Researcher: An arginine stands on a loop of the target, beside a patch of strands bearing isoleucines and glycines. The protein is an auto-transporter adhesin head GIN domain-containing protein from Chitinophagaceae, possibly just one domain of it.

The target sequence is: MKKQILLFIACFTGAMAFAQNAAKELFSNNSSRIAVNERAVNNLFSTTKGQTANLFLEGIGQLEILVNMNEWNEEKVRTIGGKLKGMEDAIITITQMDQPGSLIYEGSIISARKNSAFKITTSNGQVFFEKTEKDKIIVTD

The binder is a nanobody, starting as: QVQLQESGGGLVQPGGSLRLSCAASGSIANALLVGWYRQPPGKQREWVATILLFDILTYADSVKGRFAISRDNAKNTVYLQMNDLKPEDTAVYYCNAIFRRGLSWGQGTQVTVSS

Here is the predicted structure of the unmutated complex.
């Protein structure tokens, strides 16, 4: 009986995390910085326009991206972008830059209504979603 | 850096209409957002309307149903159609654009709604 209860609690906790609106959870979360698995970010780029890409965010849940764009900007520079499921006024864009010895990601998550935004950066081979304010989000060198 | 210039402001009676233009010196097709803000006399700047990448449109509650934002990428221009204007709409109107590599503000255009 105790083992069955513990098993259900663990499974139920995991399922409850996925059942939440991850986009709304992301914007309401108090963390200033979220580490994101680089391989998971890279895998987004295999998703065709019109399909849904998934990105797991620790402590938030499964972010679902309705892909509107997956295009080469130029040689070795590619951008994926789309709408966040569950929050129709929010978009994400991520640019992958294939540089010698590394893949560099930069981008943003912006909502029209929310003042919060996220800057997407790469540091030492790790991708981060860094919470900021919409009026202060600058995607520059 | 893309530069923005607003135009189309002026004096209008309550119930009237104006169309504001935000002309960009370069392409706005890939702007992450283009927004309209306003600063009423003696008050802080407030958000009015936004067009996001992928043509997602959203409005402040105070202007819903009266204002319409649109974009003409061939002319690098964003418009704010303002209908059923009220004295409370009196403000300097600013456009703003956020790109992957930079942010720009226009210099503003005055809208005055008065009898």
């Amino acid at each position: 009986m105790k083992k069955q209860i513990l098993l259900f609690i663990a499974c139920f906790t995991g399922a409850m995390a996925f059942a939440q609106n991850a986009a709304k959870e992301l914007f309401s979360n108090n963390s200033s910085r979220i580490a994101v698995n680089e391989r998971a970010v890279n895998n987004l780029f295999s998703t065709t326009k019109g399909q849904t890409a998934n990105l797991f965010l620790e402590g938030i849940g499964q972010l679902e991206i309705l892909v509107n764009m997956n295009e080469w900007n130029e040689e070795k520079v590619r951008t994926i972008g789309g709408k966040l499921k569950g929050m129709e006024d929010a978009i994400i864009t991520i640019t992958q830059m294939d540089q010698p010895g590394s893949l560099i990601y930069e981008g943003s998550i912006i909502s029209a209504r929310k003042n919060s935004a996220f800057k997407i950066t790469t540091s030492n081979g790790q991708v981060f979603f860094e919470k900021t304010e919409k009026d202060k989000i600058i995607v520059t060198d | 850096q893309v530069q923005l210039q607003e135009s189309g402001g002026g004096l209008v009676q309550p119930g009237g209409s104006l169309r504001l233009s935000c002309a960009a010196s370069g392409s706005i097709a890939n702007a992450l957002l283009v927004g309209w803000y306003r600063q009423p006399p003696g008050k802080q700047r407030e958000w009015v309307a936004t067009i996001l990448l992928f043509d997602i449109l959203t409005y402040a509650d105070s202007v819903k149903g009266r204002f319409a934002i649109s974009r003409d990428n061939a002319k690098n221009t964003v418009y704010l159609q303002m209908n059923d204007l009220k004295p409370e709409d009196t403000a300097v109107y600013y456009c703003n654009a956020i790109f992957r590599r930079g942010l720009s503000w226009g210099q503003g255009t005055q809208v005055t709604v008065s009898s």

Numbering is sequential along each chain, with no antibody scheme. What are the answers based on?

Modeller: Every structure and outcome here is computed, and none has been checked by experiment. Each variant is built on the current lead and compared with it, beginning with the starting design.

Researcher: Is I56E+R101K expected to keep, gain or lose binding?

Modeller: It is likely to lose a great deal. In the starting design, the binder's I56 in CDR2 rests against target K83, and its R101 in CDR3 forms a salt bridge with target E106. Glutamate and lysine look like reasonable partners for those charges, yet the variant has no reliable pose. Either substitution could be responsible.

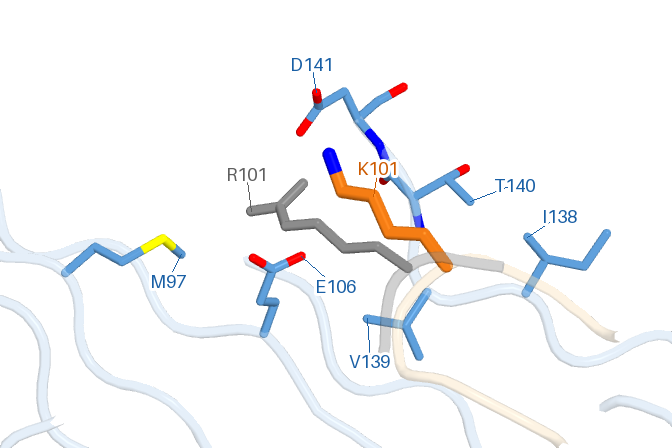
R101K laid onto the earlier pose near target M97, E106 and I138, with the old side chain gray, the new one orange and target residues blue. Each close-up shows one of several predicted models, with close polar atoms joined by dashes; the text counts only contacts that most of the models share.

Researcher: L52I: good idea or bad idea for binding?

Modeller: Bad idea, as predicted binding drops sharply. The binder's L52 in CDR2 lies against the target loop residues D89 and A112, and with isoleucine no convincing complex emerges. Both are hydrophobic, but isoleucine branches nearer the backbone, so shape probably matters here.

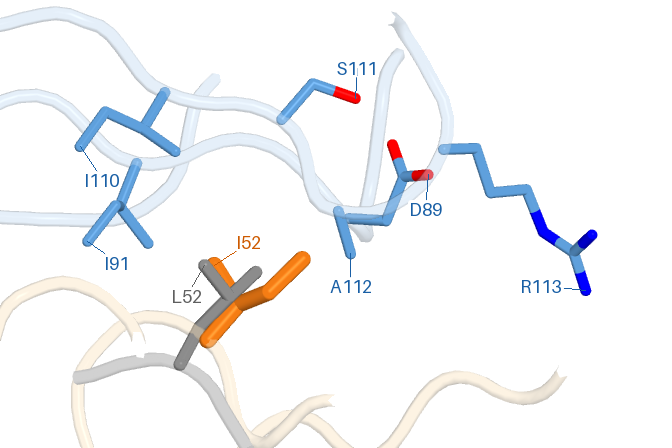
L52I laid onto the earlier pose, with target D89, I91, I110 and A112.

Researcher: Assess whether R100K+R101S damages binding.

Modeller: It does; modelled binding suffers, and the pose becomes uncertain. In the lead's CDR3, R100 hydrogen-bonds to target T79 while R101 pairs with E106. Lysine has less reach than arginine and serine has no charge, so either interaction could be at stake.

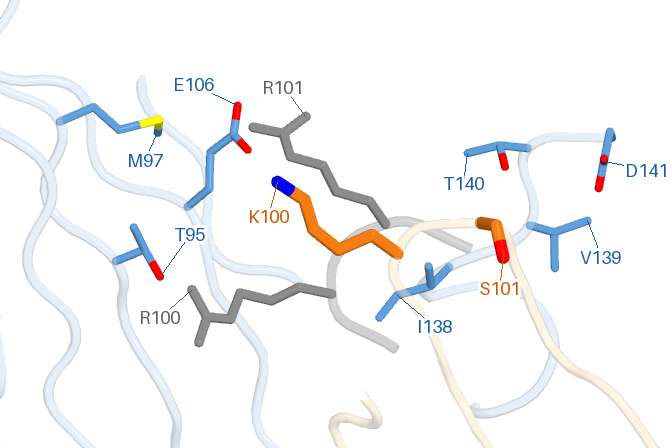
R100K+R101S beside target T95, M97 and E106.

Researcher: What happens if we go with I56Q+G102W?

Modeller: Predicted binding gets much weaker, with no dependable pose. Glutamine puts a polar group where I56 meets target K83. Tryptophan adds a large ring in CDR3, where G102 only grazes target I138, V139 and T140. Crowding is plausible, but the two effects cannot be separated.

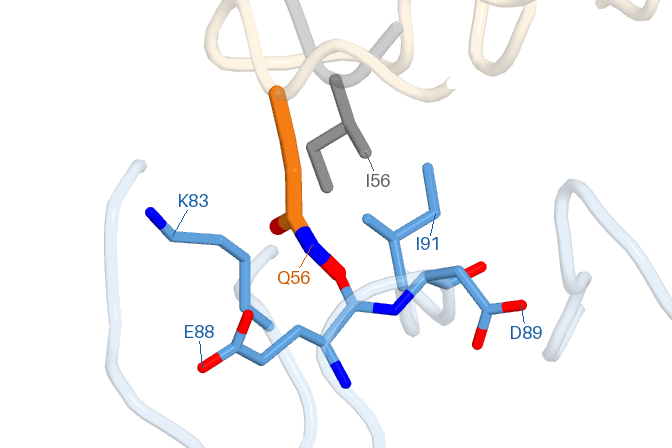
I56Q beside target K83, E88, D89 and I91.

Researcher: Sort L53D into stronger binder, weaker binder or no change.

Modeller: A far weaker binder, by prediction. The binder's L53 in CDR2 makes only light contact with target I91 and T93, yet with aspartate the complex cannot be placed with confidence. A charge may be costly beside this largely nonpolar surface, or it may disturb the CDR2 loop.

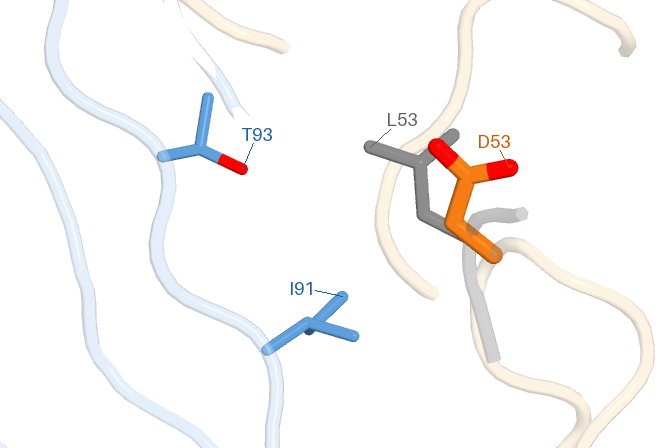
L53D with target I91 and T93.

Researcher: With G102S, does the binder become less sticky?

Modeller: No, it is predicted to become stickier, and this is now the current lead. Glycine skims target I138, V139 and T140, while serine brushes only I138. The new contact is next door, where the binder's L103 settles against target D135. Serine is less flexible than glycine and may steady CDR3.

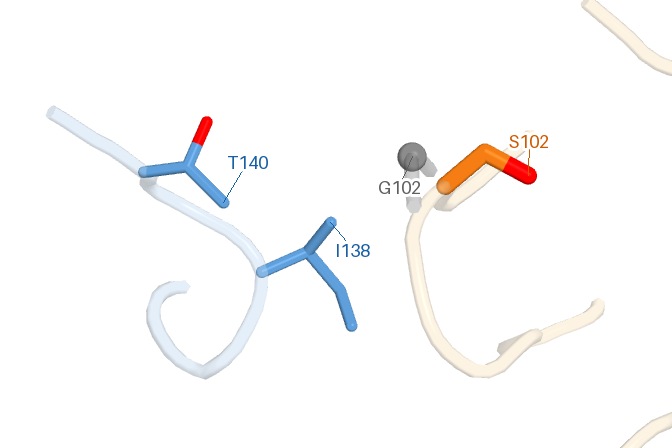
G102S with target I138 and T140.

Researcher: Should F54Y keep, gain or lose binding?

Modeller: It is likely to lose binding. The binder's F54 in CDR2 lies across target strand residues N68, M69, G81, G82 and I91, where the glycines leave room for a flat ring. Tyrosine keeps the other contacts but loses I91, suggesting that its hydroxyl shifts the ring.

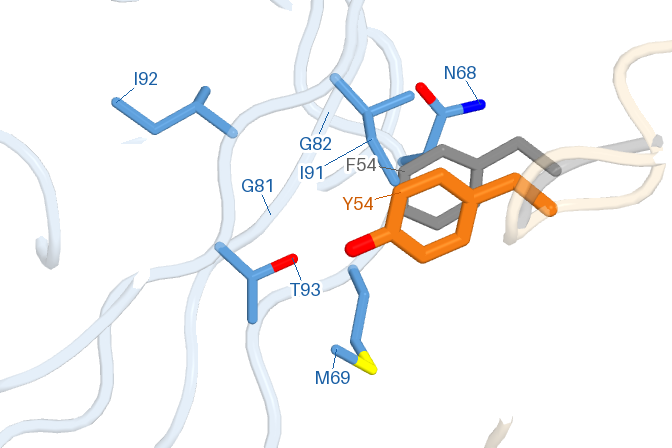
F54Y with target N68, M69, G81, G82 and I91.

Researcher: Is F54M a good idea or a bad one?

Modeller: A bad one: computed affinity falls steeply and no trustworthy pose remains. Methionine is hydrophobic, but its flexible chain presumably cannot cover target G81 and G82 as a ring does. That fits tyrosine's smaller loss.

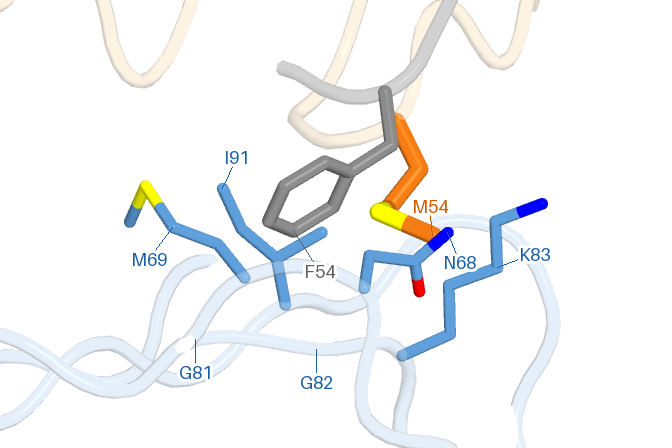
F54M laid onto the earlier pose, with target N68, M69, G81, G82 and I91.

Researcher: Does I56P damage binding?

Modeller: It does, in the prediction. Proline sits against target K83 just as isoleucine does, so the contacts do not explain the loss. Its constraint on the CDR2 backbone is one possibility.

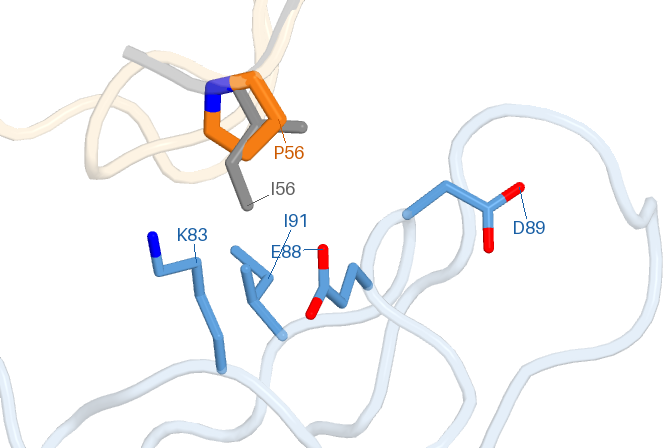
I56P beside target K83, E88 and D89.

Researcher: What does R100V do to binding?

Modeller: Binding is expected to weaken. In the current lead, the binder's R100 hydrogen-bonds to target T95. Valine cannot make that bond and only skims target I137, I138 and V139, so this position seems to need reach and a polar tip.

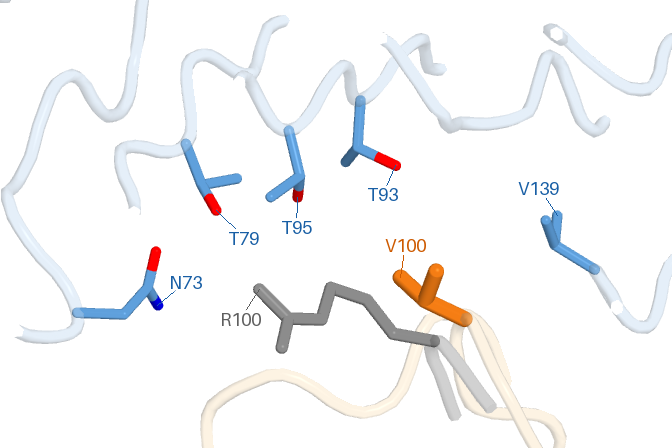
R100V with target T79, T93, T95 and V139.

Researcher: Where does L33S+I98L fall: stronger, weaker or unchanged?

Modeller: It is a stronger binder as modelled, and becomes the current lead, keeping G102S. The binder's L33 in CDR1 presses on target I110 and K134, whereas serine just brushes I110. In CDR3, I98 contacts K134, while leucine lies against I110 instead. The binder's R100 also gains packing against target T95. The smaller serine may make room for leucine, but neither substitution can be credited alone.

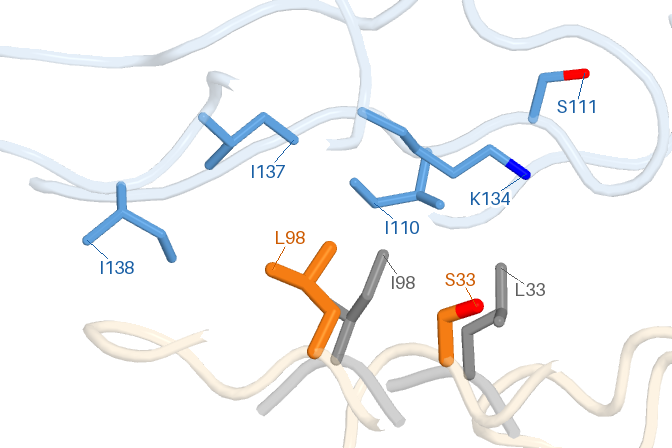
L33S+I98L with target I110, K134, I137 and I138.

Researcher: Does L98V make the binder less sticky?

Modeller: Yes, far less sticky in the prediction. Valine gives up leucine's contact with target I110 and has only a glancing one with I137. It appears too short to reach that hydrophobic partner.

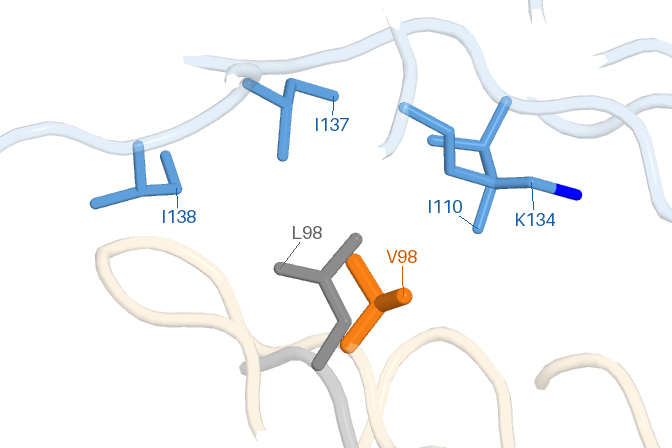
L98V with target I110, K134, I137 and I138.

Researcher: Do you expect S33Y+L53V to keep, gain or lose binding?

Modeller: It is likely to lose heavily, and no credible pose is found. In the lead, the binder's S33 sits lightly by target I110, and its L53 by target M69, I91 and T93. Tyrosine might crowd the binder's L98, or valine might fit CDR2 poorly. This pair cannot tell us which.

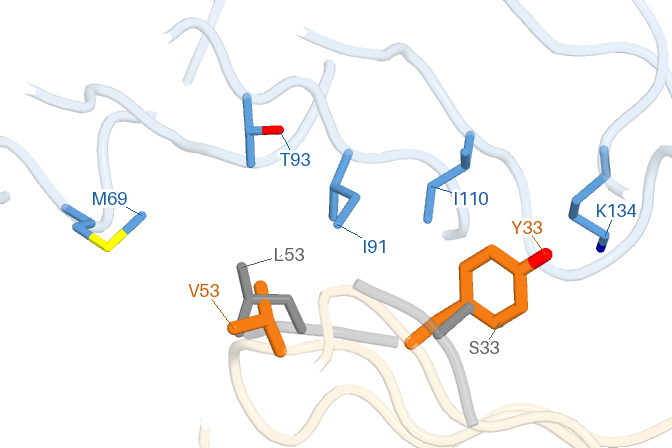
S33Y+L53V with target M69, I91, T93, I110 and K134.

Researcher: R100A: good or bad for binding?

Modeller: Bad; predicted affinity drops. In the current lead, the binder's R100 lies along target T95 and forms a salt bridge with E106. Alanine loses both and merely grazes target I138. As with valine, a short nonpolar side chain seems unable to replace arginine.

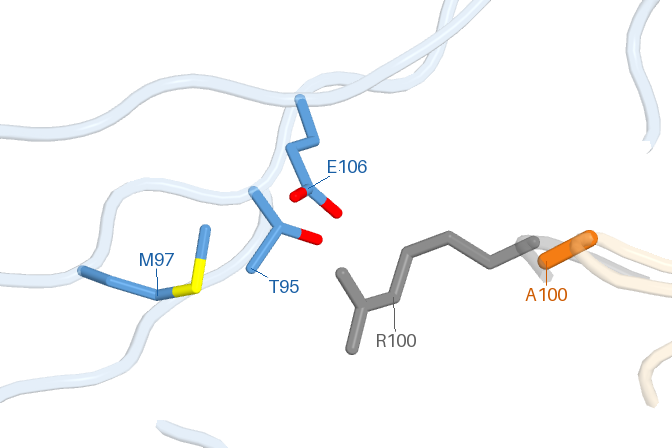
R100A with target T95, M97 and E106.

Researcher: Assess whether T58A harms binding.

Modeller: It doesn't; computed binding improves greatly, making this the current lead. The binder's T58 in CDR2 touches target A112 and hydrogen-bonds to R113, the loop arginine. Alanine gives up that bond but nestles against both residues. A smaller side chain may let the loop fit more closely, which could outweigh the lost bond.

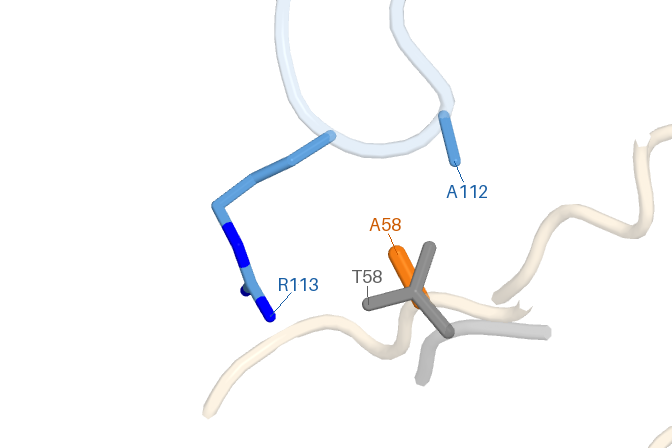
T58A with target A112 and R113.

Researcher: Which design comes out best overall?

Modeller: The one carrying L33S+T58A+I98L+G102S. It is predicted to bind far better than the starting design, with a confidently modelled interface.

Its sequence is: QVQLQESGGGLVQPGGSLRLSCAASGSIANALSVGWYRQPPGKQREWVATILLFDILAYADSVKGRFAISRDNAKNTVYLQMNDLKPEDTAVYYCNALFRRSLSWGQGTQVTVSS

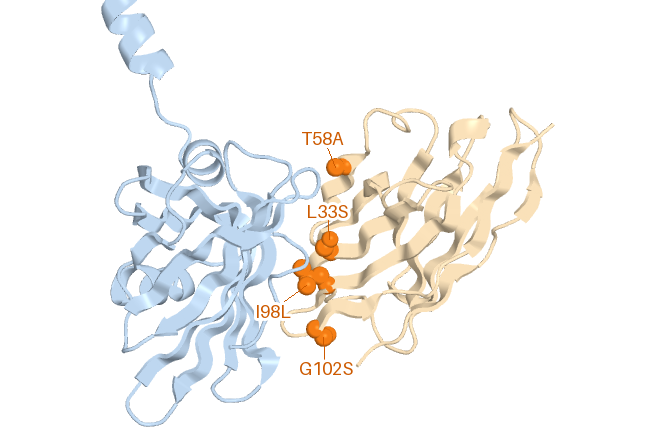
The whole final complex, with the target pale blue, the binder pale orange and side chains that differ from the start as orange spheres.

Researcher: What does this target want from a binder?

Modeller: The predictions favor a closely fitted, mostly nonpolar CDR2. That means phenylalanine at 54 over the target's glycines, leucine at 52 against target I91, I110, S111 and A112, leucine at 53, and isoleucine at 56 beside target K83 and D89.

At the target's A112 and R113 loop, they favor a small alanine at binder position 58. Around it, the binder's W47 rests against R113, the Y59 backbone hydrogen-bonds to R113, and T50 bonds to the A112 backbone. The binder's K64 leaves a like charge near R113, but no variant tests it.

Target I110 is covered by the binder's L32 and L98, with the leucine at 98 favored in combination with serine at 33. In CDR3, arginines at 100 and 101 pair with target E106, though only R100 is tested alone. Serine is favored at 102, with the binder's L103 against target D135.

The predictions argue against isoleucine at 52, aspartate at 53, tyrosine or methionine at 54, proline at 56, valine at 98 and short nonpolar residues at 100. Large aromatics at 33 and 102 are also suspect, although each appears only alongside another substitution.